Scientist: One loop asparagine stands out at this site, because two consecutive residues of our nanobody hydrogen-bond to it, backbone to backbone. It belongs to a DUF5655 domain-containing protein from unclassified Bacteroidales.

The target sequence is: MEKAEVVEEESQNNGIVTTEEELEGFYIVKSILRPHIDPKRITYRDAVSYFTILVDDNNRKLVCRLYFNTPSKKISFFDNDKKENKCKLNHLDDIYSYSQELIGGIAKYAEGNNQ

The starting nanobody is: QVQLQESGGGLVQAGGSLRLSCAASGNDFEDYAMGWYRQAPGKEREFVASIKGNGRTYYADSVKGRFTISRDNAKNTVYLQMNSLKPEDTAVYYCAVLLRGYYYDGEDKDYWGQGTQVTVSS

Numbering runs sequentially along each chain, with no antibody scheme. How does the binder sit?

Colleague: Every structure and binding effect here is a model prediction, and none is an experimental finding. The binder's CDR2 meets that asparagine, Asn69. Acidic CDR1 residues pair with the target's Lys74 and Lys86, CDR1 and CDR3 flank its Val48 and Ser49, and the framework touches its Asn14.

Scientist: Is binding lost with K52D, in CDR2?

Colleague: Yes, predicted binding declines. The binder's Lys52 hydrogen-bonds to the backbones of the target's Gly15 and Val48, while aspartate only rests against Asn69. The pose shifts and both hydrogen bonds to the target's Asn14 go. A short carboxylate probably cannot replace a long side chain that donates to backbone carbonyls.

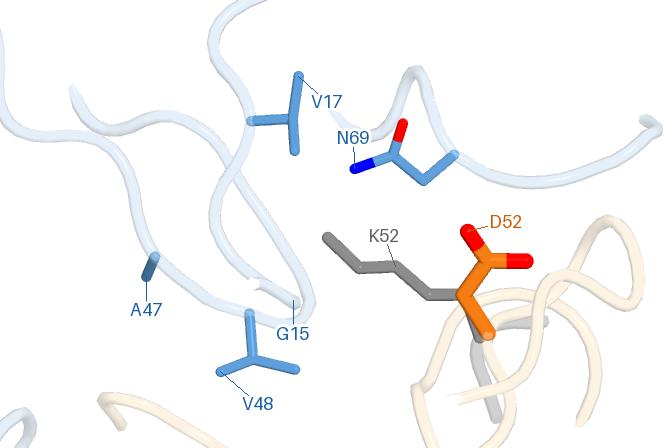
K52D near the target's Gly15, Val48 and Asn69, with the old side chain gray, the new one orange and target residues blue. The close-ups each come from a single predicted structure, whose polar contacts are dashed; only those that persist from model to model count as bonds in the text.

Scientist: Report the expected outcome of Y104R, in CDR3, against the incumbent, our best design so far.

Colleague: Likely comparable. Neither tyrosine nor arginine makes a lasting contact with the target, which may be why such different chemistry matters so little. The starting design stays.

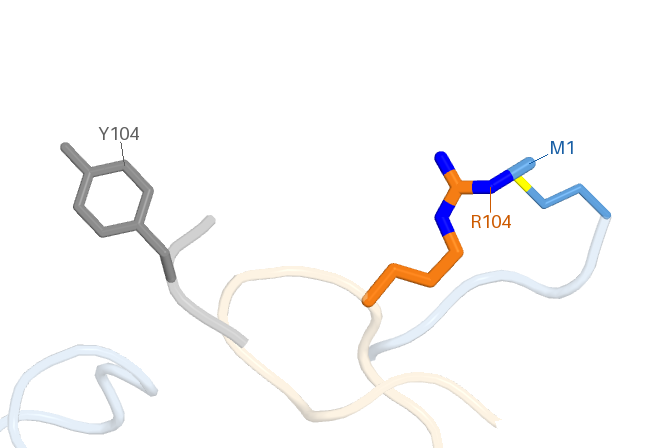
Y104R and the target's Met1, with the old binder overlaid on the new pose.

Scientist: Does the variant with N54P in CDR2 and R100H in CDR3 lose affinity?

Colleague: Yes, predicted affinity falls. The binder's Asn54 lies against the target's Asn69 and Thr70, with a backbone hydrogen bond to Asn69. Proline, which lacks an amide hydrogen, keeps none of this. His100 settles against the target's Val48, where arginine only grazed Ile16 and Ala47, but the binder's Glu30 loses its salt bridge to Lys74. I suspect the proline, though the substitutions aren't separated.

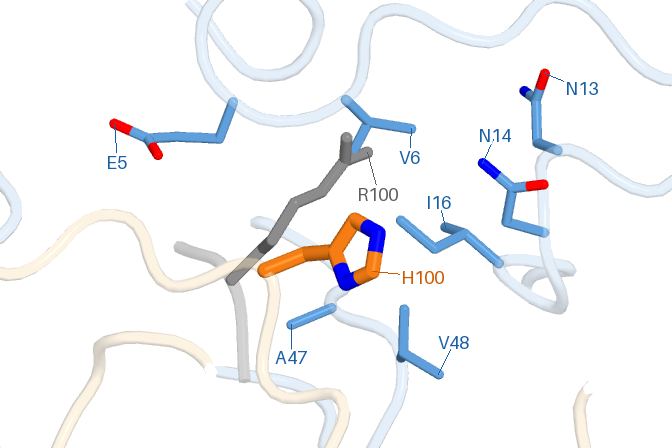
R100H with the target's Ile16, Ala47 and Val48.

Scientist: Is binding lost with Y58N in CDR2 plus R100A?

Colleague: No, it's preserved in the model, and the incumbent stays. The binder's Tyr58 covers the target's Glu10, Gly15 and Val17, whereas asparagine only brushes Asn13 through Gly15. Ala100 is marginal, like the arginine. The pose shifts and the binder's Tyr32 finds the target's Tyr67, perhaps compensating.

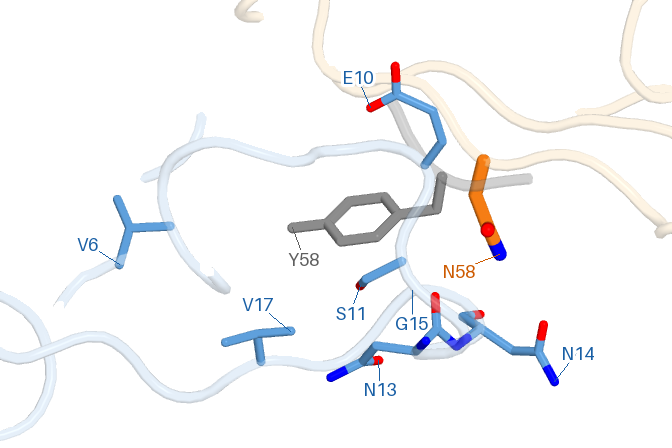
Y58N with the target's Glu10, Asn14, Gly15 and Val17.

Scientist: What is the expected outcome of G53D, in CDR2?

Colleague: Likely severely impaired. The binder's Gly53 makes a backbone hydrogen bond with the target's Asn69, and with aspartate there is no reliable pose. Glycine permits close approach and unusual backbone angles, and this turn may need either.

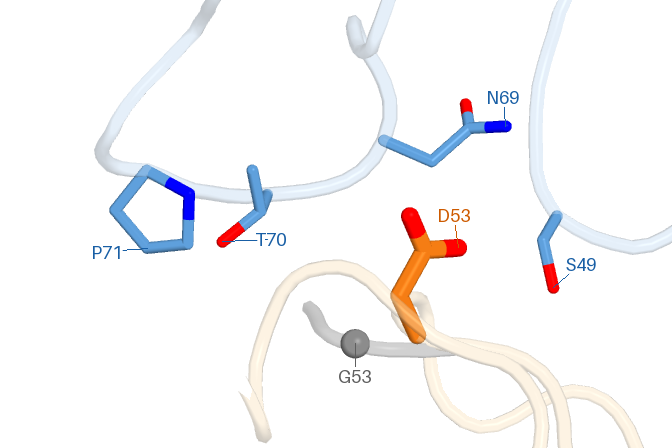
G53D beside the target's Asn69, Thr70 and Pro71.

Scientist: Does the variant combining Y32I in CDR1 with G53M lose affinity?

Colleague: Yes, predicted affinity drops sharply. Isoleucine lacks the hydroxyl available to the binder's Tyr32, which hydrogen-bonds to the target's Lys86, and methionine adds bulk beside Asn69. No credible complex emerges. Losing the glycine could suffice, so this says little about isoleucine.

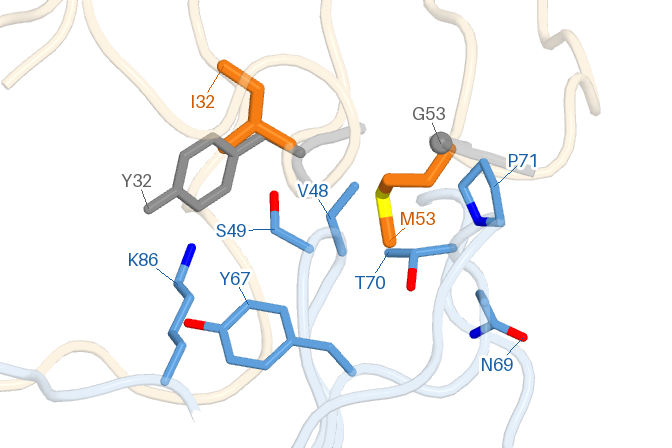
G53M and Y32I with the target's Ser49, Asn69 and Lys86.

Scientist: Is binding lost with D31E in CDR1 and G53N?

Colleague: Yes, predicted binding declines steeply, again without a dependable pose. The binder's Asp31 sits against the target's Tyr67 and forms salt bridges with Lys74 and Lys86. Glutamate keeps that charge, so I suspect position 53, although the longer acid isn't tested alone.

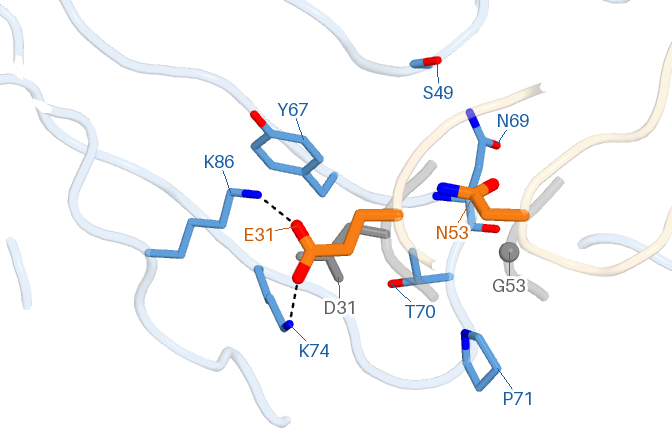
D31E and G53N with the target's Tyr67, Asn69, Lys74 and Lys86.

Scientist: Report the expected outcome of Y102R, in CDR3.

Colleague: Likely improved, and it becomes the incumbent. The tyrosine has no stable contact, but arginine lies along the target's Ile16 and hydrogen-bonds to its backbone. A long, flexible donor seems to suit that loop. The binder's Glu107 also gains a salt bridge to the target's Arg60, while its Lys52 gives up the hydrogen bond to Val48.

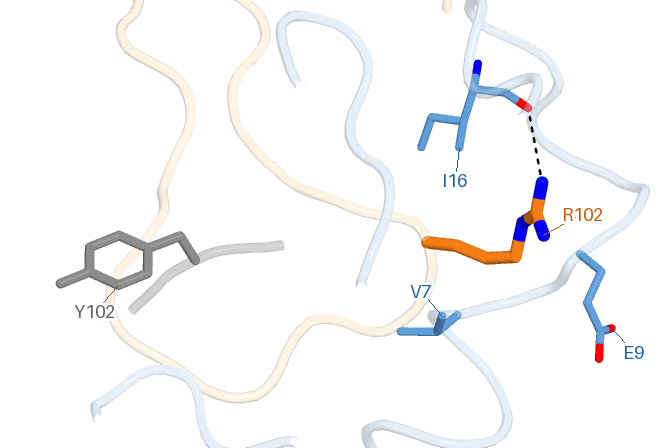
Y102R near the target's Val7, Glu9 and Ile16, with the old binder overlaid on the new pose.

Scientist: Does the Y32P variant lose affinity?

Colleague: Yes, a great deal in the prediction. The binder's Tyr32 now rests on the target's Ser49 and Tyr50 as well as bonding to Lys86, and proline leaves no convincing pose. Its rigid ring may distort CDR1, whose next residue hydrogen-bonds to Ser49.

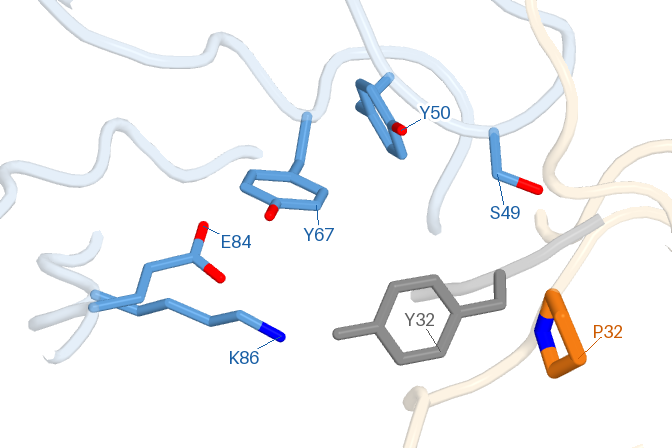
Y32P with the target's Ser49, Tyr50 and Lys86.

Scientist: Is binding lost with K52Y together with L99A in CDR3?

Colleague: Yes, modelled binding declines heavily. Tyr52 retains a hydrogen bond to the target's Gly15, and Ala99 nestles against Ala47 and Val48, where leucine made only glancing contact with that loop. But the pose shifts, costing the binder's Leu98 its backbone pairing with Ser49, and its Tyr37 the bond to Asn14. Either substitution could be responsible.

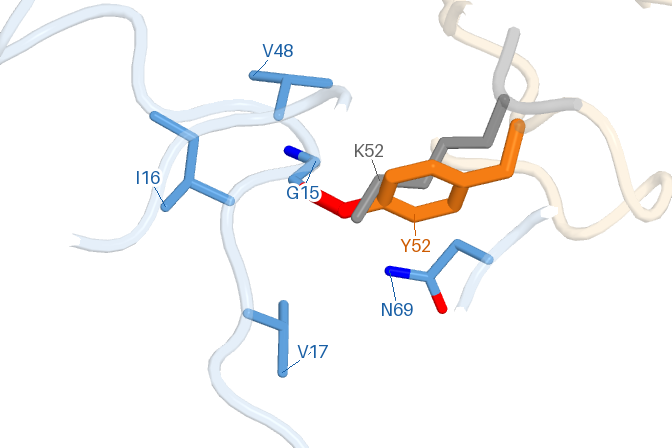
K52Y with the target's Gly15, Val48 and Asn69.

Scientist: What is expected of S50Y and G53L, both in CDR2?

Colleague: Binding is likely greatly impaired, with no trustworthy pose. The binder's small Ser50 hydrogen-bonds to the backbone of the target's Asn14, and tyrosine may not fit there. But the glycine facing Asn69 is gone too, so tyrosine's share is unknown.

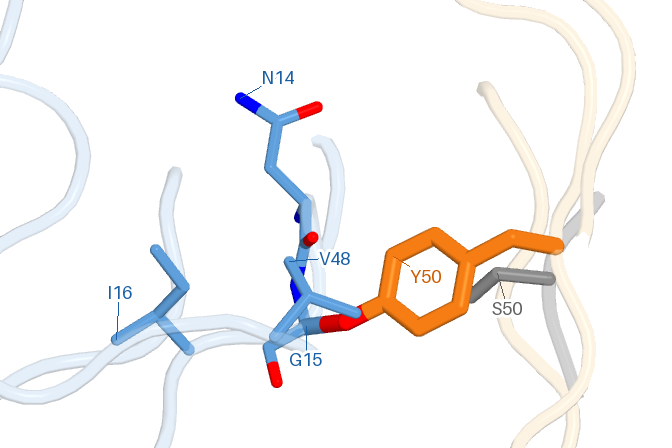
S50Y with the target's Asn14, Gly15 and Val48.

Scientist: Does the E107Y variant, in CDR3, lose affinity?

Colleague: No, predicted affinity is preserved, and the incumbent stays. The salt bridge to the target's Arg60 gives way to tyrosine leaning on Asn59, while the binder's Arg102 picks up a salt bridge to the target's Glu8. The original charge pair appears dispensable.

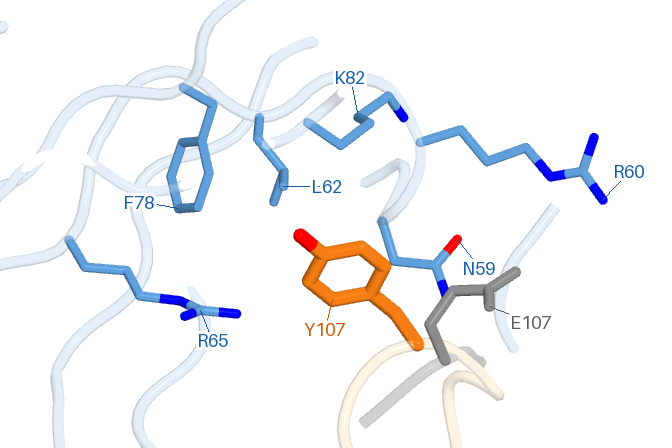
E107Y with the target's Asn59 and Arg60.

Scientist: Is binding lost with L98G, in CDR3?

Colleague: Yes, predicted binding declines greatly. Glycine keeps the backbone hydrogen bonds to the target's Ser49 but loses leucine's contact with Val48. The pose shifts and the binder's Glu30 parts from the target's Lys74. I infer that leucine's hydrophobic bulk seats the binder in a way those backbone bonds alone cannot.

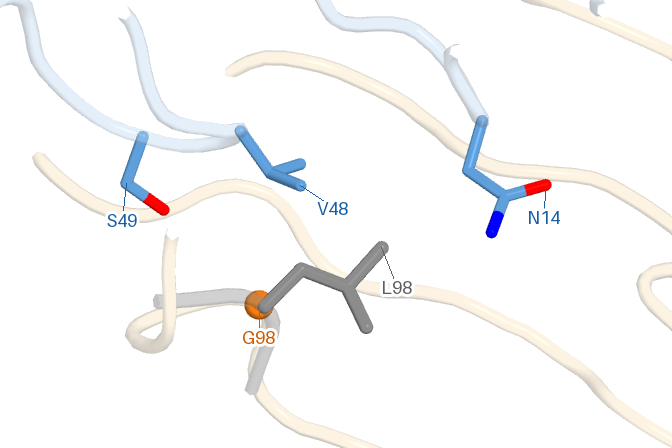
L98G with the target's Asn14, Val48 and Ser49.

Scientist: Report the expected outcome of A33G in CDR1 with L99F.

Colleague: Likely improved, so both are carried forward. Phe99 presses against the target's Ser49 and Tyr50, which leucine hardly reached. Gly33 gives up alanine's packing on Val48 and Ser49 but keeps the backbone hydrogen bond to Ser49. The binder's Tyr32 lets go of Tyr50 and Lys86, so those contacts seem optional. An aromatic ring plausibly suits Tyr50, though neither substitution can claim the gain alone.

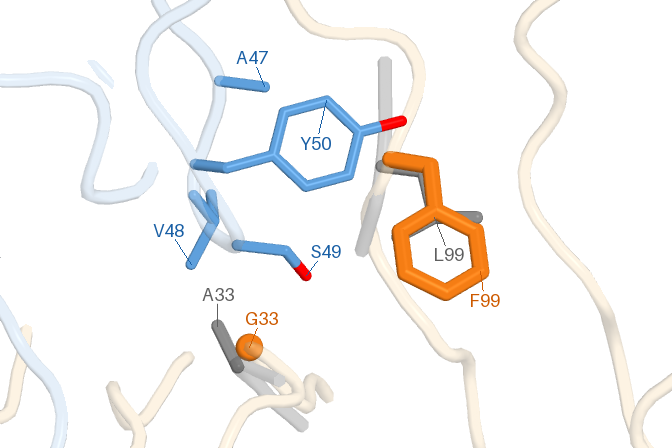
L99F and A33G with the target's Val48, Ser49 and Tyr50.

Scientist: Does the R100K variant lose affinity?

Colleague: Yes, predicted affinity is lost. Both side chains are positive and merely skim the target's Ala47, with lysine also brushing Ile16. The binder's Lys52 loses a contact with Val48, but the contacts don't really explain the decline, especially as alanine was tolerated here alongside Y58N.

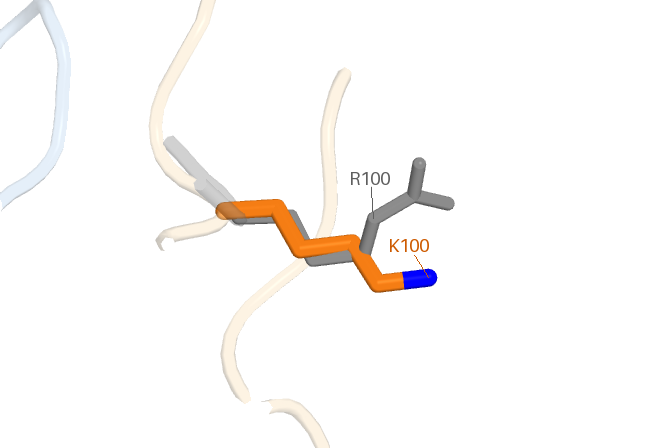
R100K, with no target residue close enough to be drawn.

Scientist: Is binding lost with E107G?

Colleague: No, the model has it gained, and this becomes the incumbent. Glycine abandons the salt bridge to the target's Arg60 and scarcely meets Asn59, but the binder's Asp105 now hydrogen-bonds to Asn59. Since tyrosine also removed the charge without a gain, glycine's small size or flexibility may be what lets CDR3 settle.

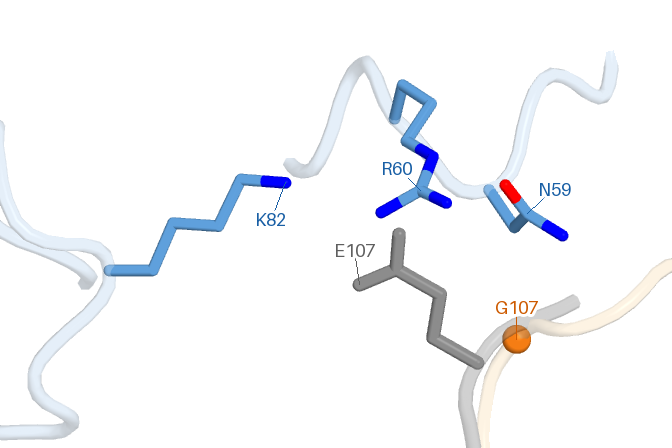
E107G with the target's Asn59, Arg60 and Lys82.

Scientist: What is the expected outcome of N54Y with Y103Q in CDR3?

Colleague: Likely badly impaired. The binder's Asn54 fits against the target's Asn69 and Thr70, and its Tyr103 lies on Arg45. With both replaced, no reliable pose remains. A bulky ring may crowd the CDR2 turn, or glutamine may miss the flat contact with arginine, and this variant cannot distinguish them.

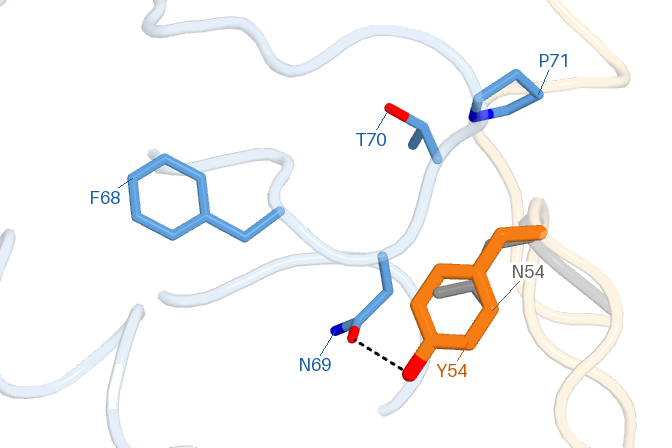
N54Y with the target's Asn69, Thr70 and Pro71.

Scientist: Which design is best overall?

Colleague: The one carrying A33G, L99F, Y102R and E107G. It is predicted to bind far better than the start, with a confidently modelled interface.

Its sequence is: QVQLQESGGGLVQAGGSLRLSCAASGNDFEDYGMGWYRQAPGKEREFVASIKGNGRTYYADSVKGRFTISRDNAKNTVYLQMNSLKPEDTAVYYCAVLFRGRYYDGGDKDYWGQGTQVTVSS

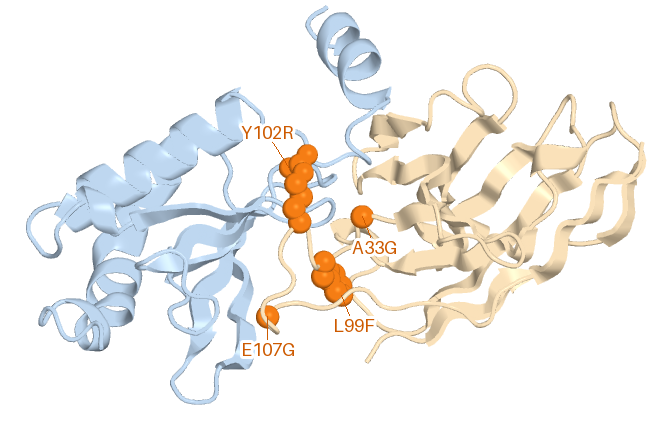
The whole final complex, with the target pale blue, the binder pale orange and side chains that differ from the start as orange spheres.

Scientist: So what does this target want from a binder?

Colleague: The predictions favor a compact CDR2 turn against the target's Asn69, with glycine at binder position 53 and, less certainly, Asn54. They favor Lys52 donating to the target's Gly15 backbone. At the target's Val48 to Tyr50 loop, they favor hydrophobic Leu98 and the pairing of small Gly33 with aromatic Phe99, along with backbone hydrogen bonds to Ser49.

Around that core, they favor arginine at binder position 102 to reach the target's Ile16, and glycine at 107. The best design also keeps acidic Asp28, Glu30 and Asp31 facing the target's Lys74 and Lys86, and sets Asp105 and Asp108 against its Arg45 and Arg65, though none of those acids is tested alone.

The predictions argue against a side chain at binder position 53, aspartate at 52, proline at 32, glycine at 98 and lysine at 100. They also warn against guarding every salt bridge, since the best design gives up the one to the target's Arg60.